The target is a DUF6993 domain-containing protein from Microbacteriaceae, and the sequence used here may be a single domain of it: MAFVPGGTAQQNLPIFAQTVASVWSGPDQVHGRAYIDALVADGFSKADMQVTNDETTIGRAVESLQFSVRLGDECLIGQVGPTIASPVTEVAPGLVSGGCLIGQTRPINW

Its site combines strands and loops, with both hydrophobic and charged side chains. The starting design, an 86-residue minibinder, is: QKYKKEIIKELKEQIKEIEKEEKANGGKVLVAFNSAFDKVKDAVKKGEIKNKKVEEVLNEYKGQLKTSKKEIKAFKEIMDILEKEQ

Backbone model:
């Protein structure tokens, strides 16, 4: 499977899901940066991405972590976590407010 | 106290945002986030919230990618509980 340049979220769901599964199988299962970096390596644009924090505001590991890529009016959304049996990857409508995720996200500043 | 007020404010904001997106997308939005629930969980673990119903909502809602309806329900339940703790 390969990145589909100029493609929709639905067209890119196979490579998105494959990449998420690959990161999940490795040592960085609940590290948002690893998912972002792997998706950038596929060809997705970092500017179109969001990711949530690895830890809560008091420094505890989160129970779930989400990340996304916006492609036009659609979103590729991934969810992982230490108690989740396998990653969730789905296509969802893009938010009217912009982006893909409601709630607190972290800056992608690397 | 002040911590409850901050949590209630954030829950209201997220409910409003989810409802806006739900209306725009025909009543079905798959939304992922963790900040409001993380704050409630942190407050329970610190002992700043001592309420078994809040703990029950948190336990039912953990670890899953959720539809907007499930999130709104959970947020409203927690918000209602916190507002009635007077």
């Amino acid at each position: 499977m390969a990145f589909v340049p100029g493609g929709t979220a639905q067209q890119n769901l196979p490579i998105f899901a494959q990449t998420v599964a690959s990161v999940w199988s490795g040592p960085d299962q609940v590290h948002g940066r690893a998912y972002i970096d792997a998706l950038v390596a596929d060809g997705f644009s970092k500017a179109d991405m969001q990711v949530t924090n690895d830890e809560t505001t008091i420094g505890r590991a989160v129970e779930s972590l989400q990340f996304s890529v916006r492609l036009g009016d659609e979103c590729l959304i991934g969810q992982v976590g230490p108690t989740i049996a396998s990653p969730v990857t789905e296509v969802a409508p893009g938010l009217v407010s912009g982006g893909c995720l409601i709630g607190q996200t972290r800056p992608i500043n690397w | 106290q002040k911590y409850k007020k901050e949590i209630i404010k954030e829950l209201k904001e997220q409910i409003k945002e989810i409802e806006k997106e739900e209306k725009a997308n025909g009543g079905k939005v798959l939304v992922a986030f963790n900040s409001a629930f993380d704050k409630v969980k942190d407050a329970v673990k610190k002992g700043e919230i001592k309420n078994k119903k809040v703990e029950e909502v948190l336990n039912e809602y953990k670890g899953q990618l959720k539809t907007s309806k499930k999130e709104i329900k959970a947020f409203k339940e927690i918000m209602d509980i916190l507002e009635k703790e007077q």

All structures are modelled, and each effect on binding comes from a calculation rather than an experiment. Initially, the binder's first helix lies against target L95, V96 and I102, its second helix faces target T56, I58, R60 and E63, and its loops reach the strands. Each variant is made from and compared with the best binder so far, called the reference.

The first variant changes E to H at position 17, L to I at 30, D to S at 42 and L to F at 65, and predicted binding is weaker. The original residues touch target I102, E90, R60 and Q79, respectively. The variant cannot be placed reliably, so contacts cannot explain the decline.

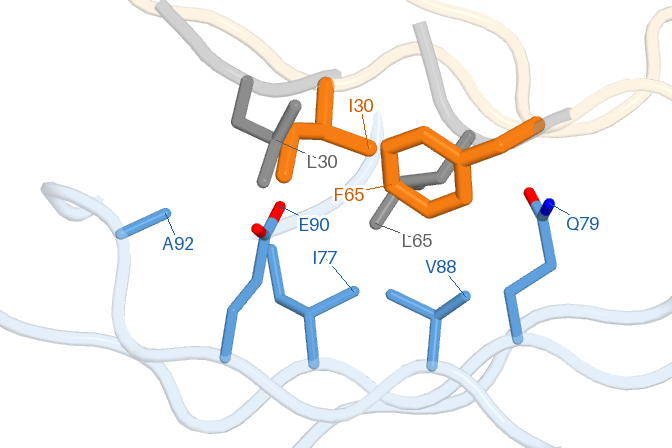
Binder L65F and L30I near target Q79, V88 and E90, with old side chains gray, new ones orange and target residues blue. These views use one predicted model apiece and draw its polar contacts as dashes; the discussion ignores those that don't recur across predictions.

Changing E to D at position 17, D to E at 38, K to E at 45 and K to P at 66 is predicted to be beneficial. Binder D38 rested against target T56; the longer E38 forms a salt bridge with target R60 and a hydrogen bond to the E63 backbone. Binder E45 also pairs with that arginine, replacing a like-charged lysine. Better charge matching probably helps, although no substitution is isolated. All four enter the reference.

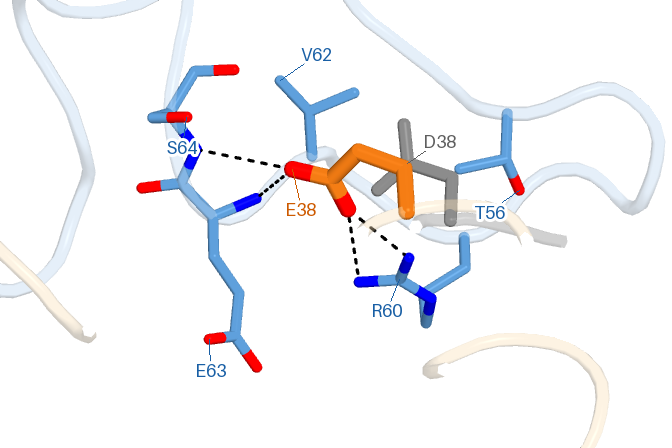
Binder D38E with target T56, R60, V62 and E63.

The calculation disfavors F to L at position 33, S to L at 35, E to D at 38 and G to V at 63. The binder's loop residue F33 lay across target T52, Q66 and L101 through T105, whereas leucine only grazes Q66. The shorter D38 no longer reaches target R60, and L35 loses a hydrogen bond to target Q104.

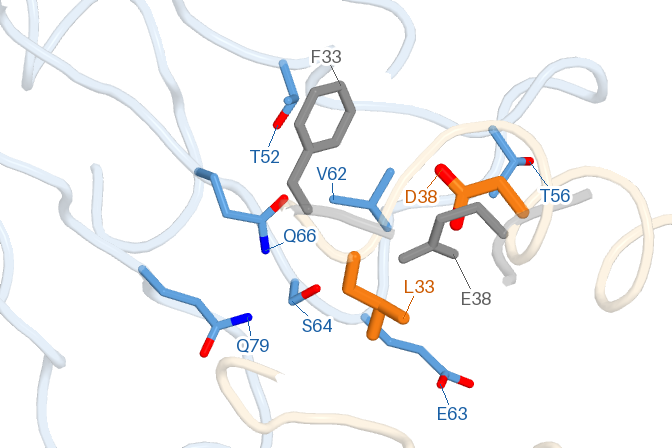
Binder F33L and E38D with target T52, T56, V62 and Q66.

With A to P at position 24 and D to P at 42, predicted binding is much weaker. No dependable pose emerges. Both positions are helical, and proline lacks the backbone NH that helices use for hydrogen bonding, so distortion is plausible.

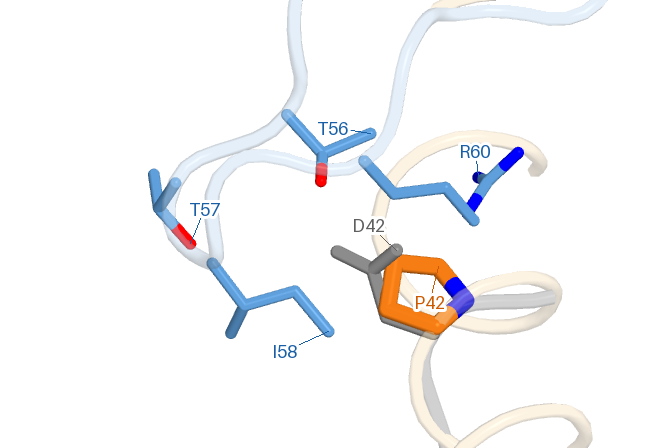
Binder D42P, laid onto the reference pose, near target T56, I58 and R60.

Substituting S to R at position 35 and E to Y at 45 is predicted to be deleterious. Tyrosine touches target R60 but cannot offset its charge, and binder E38 also loses its salt bridge there. Nearer the start of the second helix, R35 gives up serine's hydrogen bond to target Q104.

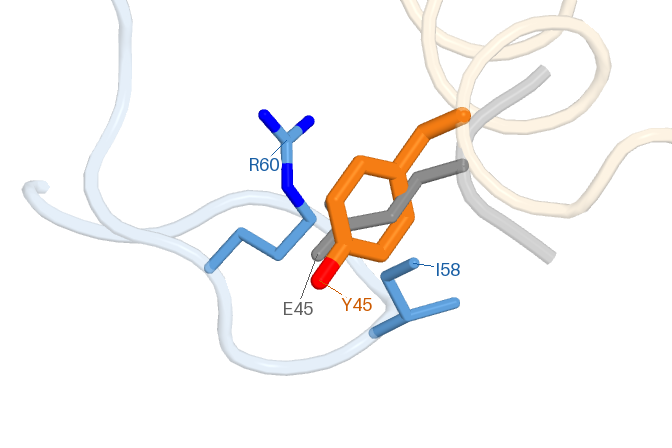
Binder E45Y beside target I58 and R60.

The pair V to K at position 31 and N to T at 34 is predicted to be neutral, and the reference stays. This binder loop trades packing against target I77 and a hydrogen bond to target S64 for a salt bridge with target E90. The gain and losses may cancel.

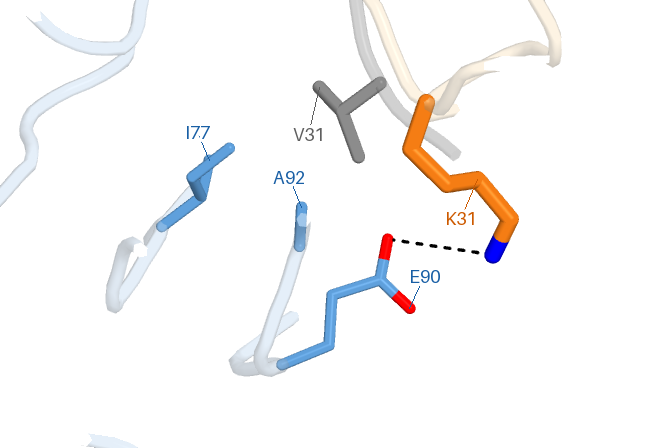
Binder V31K with target I77, E90 and A92.

Predicted binding weakens with E to Q at position 38 and Q to H at 64. Glutamine has glutamate's length without its charge, and settles against target T56 instead of pairing with R60. Binder D42 loses its salt bridge too. Position 64 makes no lasting contact either way, which suggests the missing charge matters.

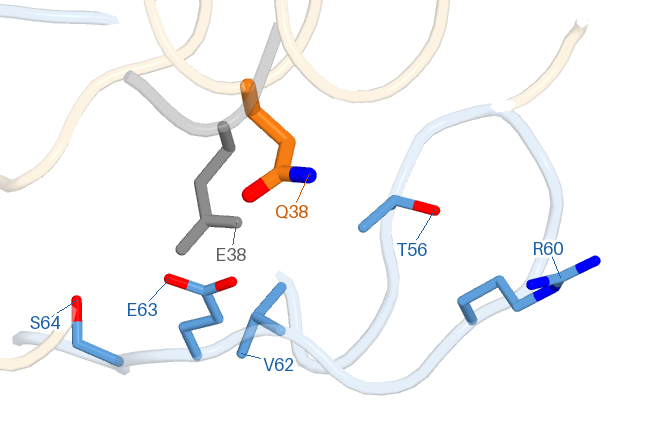
Binder E38Q with target T56, R60 and E63.

Two first-helix substitutions, Q to K at position 14 and I to M at 18, are strongly disfavored by the calculation. Binder I18 had rested against target I102, but without a trustworthy model of the new complex the cause remains open.

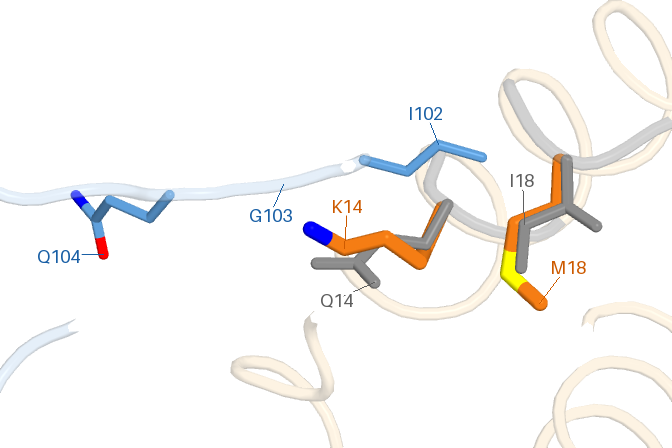
Binder I18M and Q14K near target I102, G103 and Q104.

Combining E to R at position 38, E to D at 45, L to V at 65 and P to L at 66 gives weaker predicted binding. Binder D45 keeps a salt bridge with target R60, but positions 38 and 42 lose theirs. An added positive charge probably suits this neighborhood poorly.

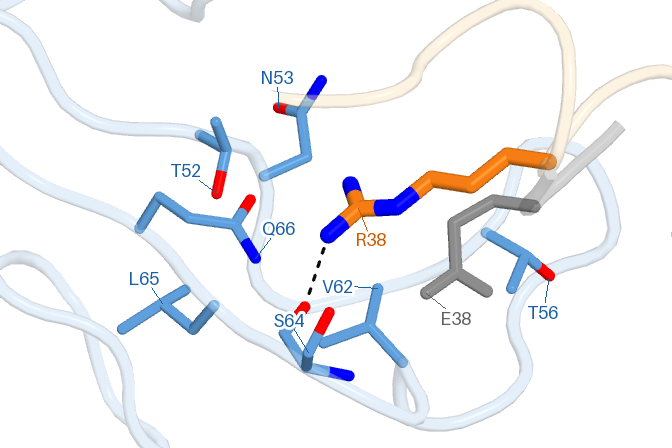
Binder E38R with target T56, V62 and S64.

The variant with F to E at position 33 and L to I at 65 is predicted to be deleterious. The ring's broad packing gives way to a backbone hydrogen bond with target Q66, and a carboxylate may be costly on this partly hydrophobic surface. Binder I65 keeps contact with target V88 but loses Q79.

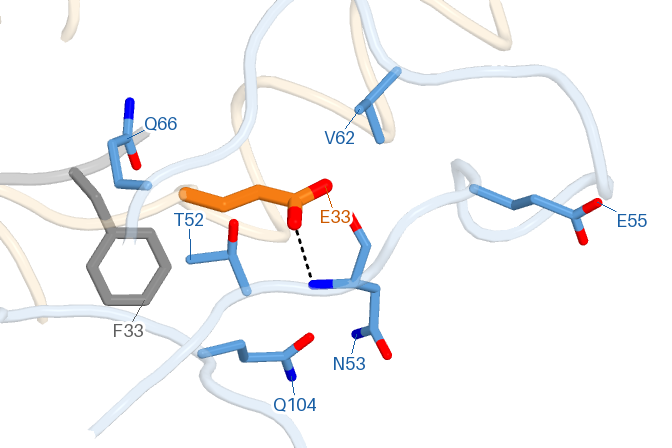
Binder F33E near target T52, Q66 and Q104, with the old binder laid onto the new pose.

For N to Q at position 34 with D to P at 42, predicted binding is much weaker. The pose is uncertain. In the reference, binder N34 hydrogen-bonds to target S64, and binder D42 engages target T56 and R60. Proline within the helix is again a suspect, though never tested alone.

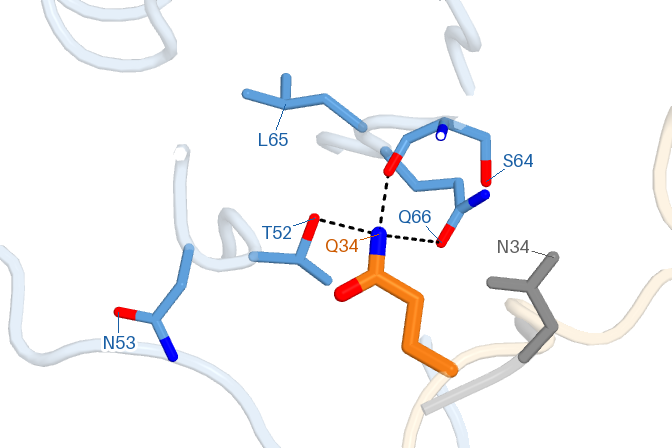
Binder N34Q near target S64 and Q66.

With F to S at position 33 and Q to E at 64, predicted binding is much stronger, and both join the reference. Binder S33 pairs backbone to backbone with target I102 and hydrogen-bonds to the Q104 backbone. Binder L30 gains packing against target L95 and I102, while E64 only brushes target Q79. Unlike leucine or glutamate, serine may be small enough to let the loop settle closer, repaying the loss of the ring.

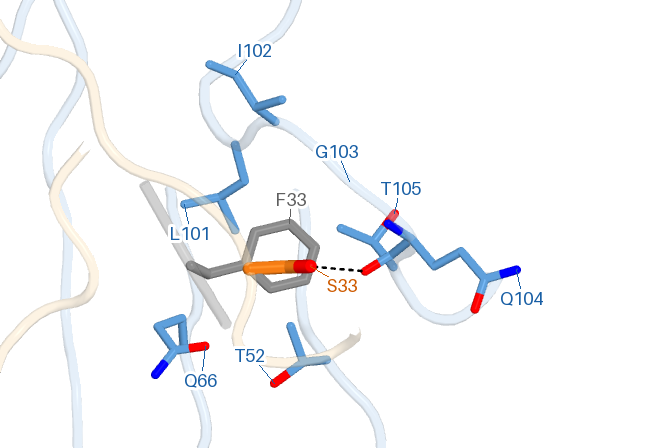
Binder F33S with target Q66, I102, G103 and Q104.

The calculation strongly disfavors L to F at position 30, A to R at 32, S to Q at 35 and K to A at 41. Binder L30 fitted against target P93, L95 and I102, whereas phenylalanine finds no stable contact. The bulky R32 only skims target I102, and A41 cannot keep lysine's salt bridge with target E63.

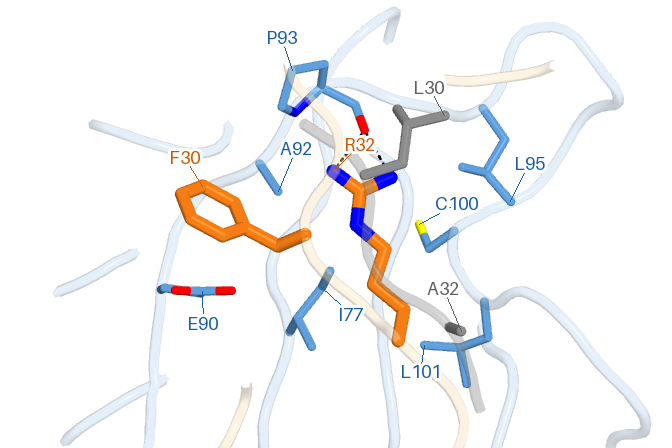
Binder A32R and L30F with target P93, L95 and L101.

Changing L to F at position 30 and A to Y at 32 is predicted to be strongly deleterious. Binder Y32 still touches target I102, but F30 leaves the hydrophobic patch for target E90. Together with the previous variant, this suggests the loop has little room for added bulk.

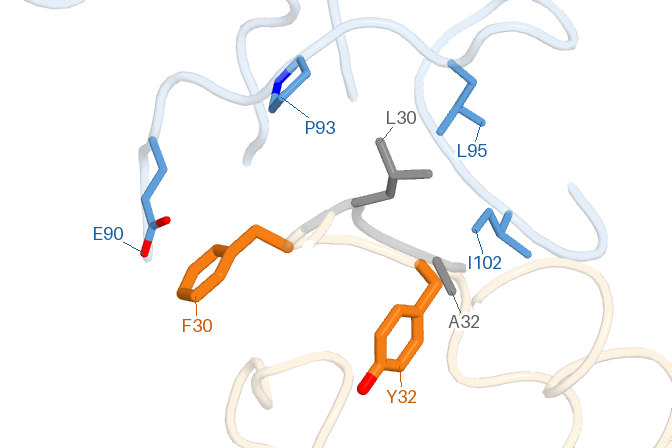
Binder L30F and A32Y with target E90, P93, L95 and I102.

The substitutions Q to I at position 14 and D to E at 17 are favored by the calculation and carried forward. Restoring the longer E17 firms up packing against target I102. Binder I14 loses a hydrogen bond to that residue's backbone and touches it only lightly, so contacts explain the gain only partly.

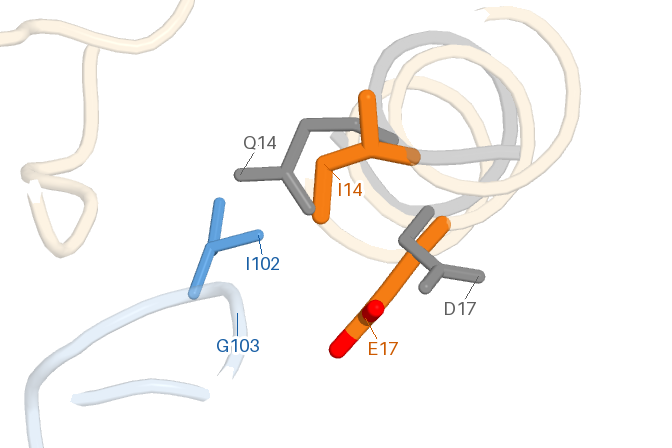
Binder Q14I and D17E beside target I102 and G103.

Predicted binding is far weaker with E to P at position 17 and V to A at 31. Binder V31 nestled against target I77 and L101 while pairing with the I102 backbone; alanine keeps only a glancing contact with I102. Proline retains its packing but may distort the first helix.

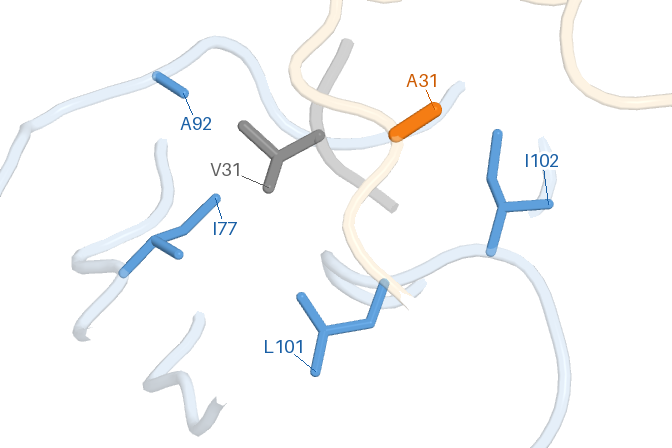
Binder V31A with target I77, L101 and I102.

Making S to L at position 33 and P to Q at 66 is predicted to be strongly deleterious. Leucine loses the hydrogen bonds to target I102 and Q104, and binder L30 leaves target P93 and L95, consistent with a displaced loop. Proline's packing against target Q66 also disappears.

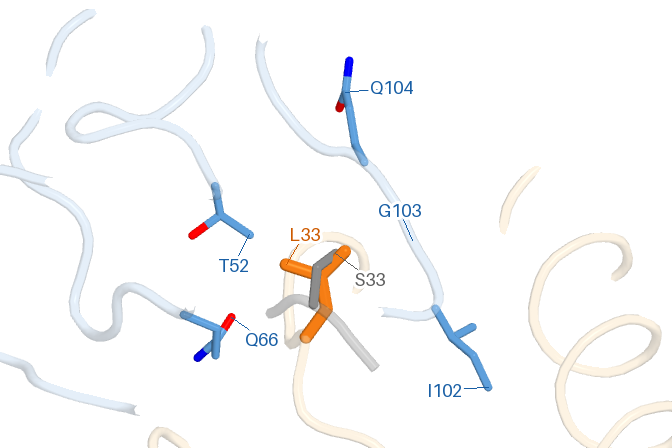
Binder S33L with target Q66, I102 and Q104.

The pair N to I at position 25 and E to L at 38 gives much weaker predicted binding. Binder I25 gains the target P93 and L95 contacts, but binder L30 loses them. Nonpolar L38 cannot reproduce glutamate's salt bridge to target R60 or its hydrogen bonds to the target backbone at E63 and S64.

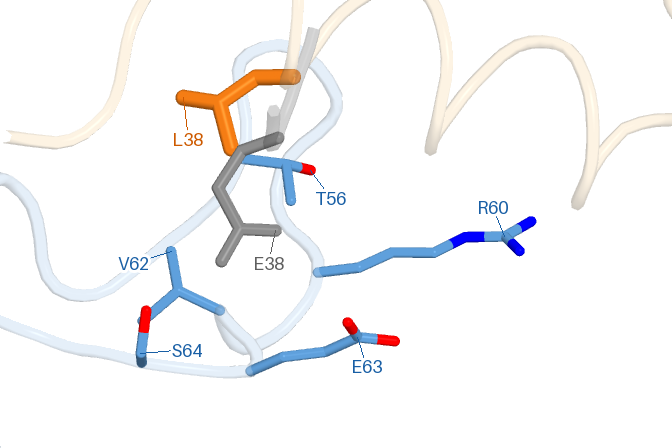
Binder E38L with target T56, R60, E63 and S64.

The best design overall carries Q to I at position 14, F to S at 33, D to E at 38, K to E at 45, Q to E at 64 and K to P at 66. Its interface is confidently modelled, and its predicted binding is much stronger than that of the start. Its sequence is: QKYKKEIIKELKEIIKEIEKEEKANGGKVLVASNSAFEKVKDAVEKGEIKNKKVEEVLNEYKGELPTSKKEIKAFKEIMDILEKEQ

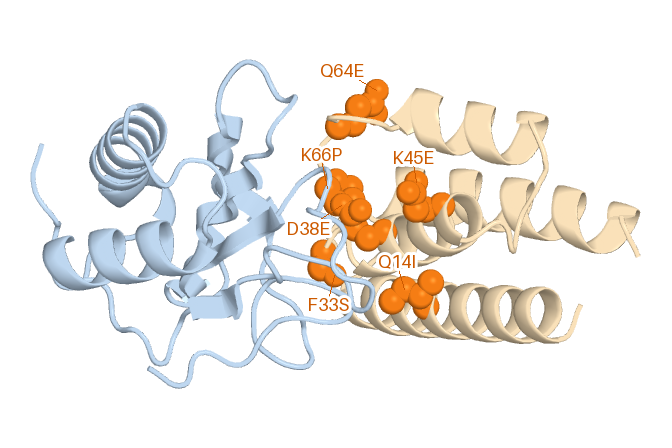
The final complex, with the target pale blue, the binder pale orange and side chains that differ from the start as orange spheres.

The predictions favor a binder that fits closely around target I102. Binder E17 and I18 pack there from the first helix, while E21 hydrogen-bonds to target V96 and S97. The following loop does best with aliphatic L30 and V31 and small A32 and S33, an arrangement that pairs its backbone with the target's. On the second helix, the predictions favor acidic residues facing target R60, especially glutamate at 38, which offers both reach and charge, supported by D42, with binder K41 opposite target E63.

They disfavor proline within either helix, bulky replacements at 30 and 32, leucine or glutamate at 33, and a shorter, neutral or positive side chain at 38. Because every variant combines substitutions, these preferences are inferences, best supported where several variants agree.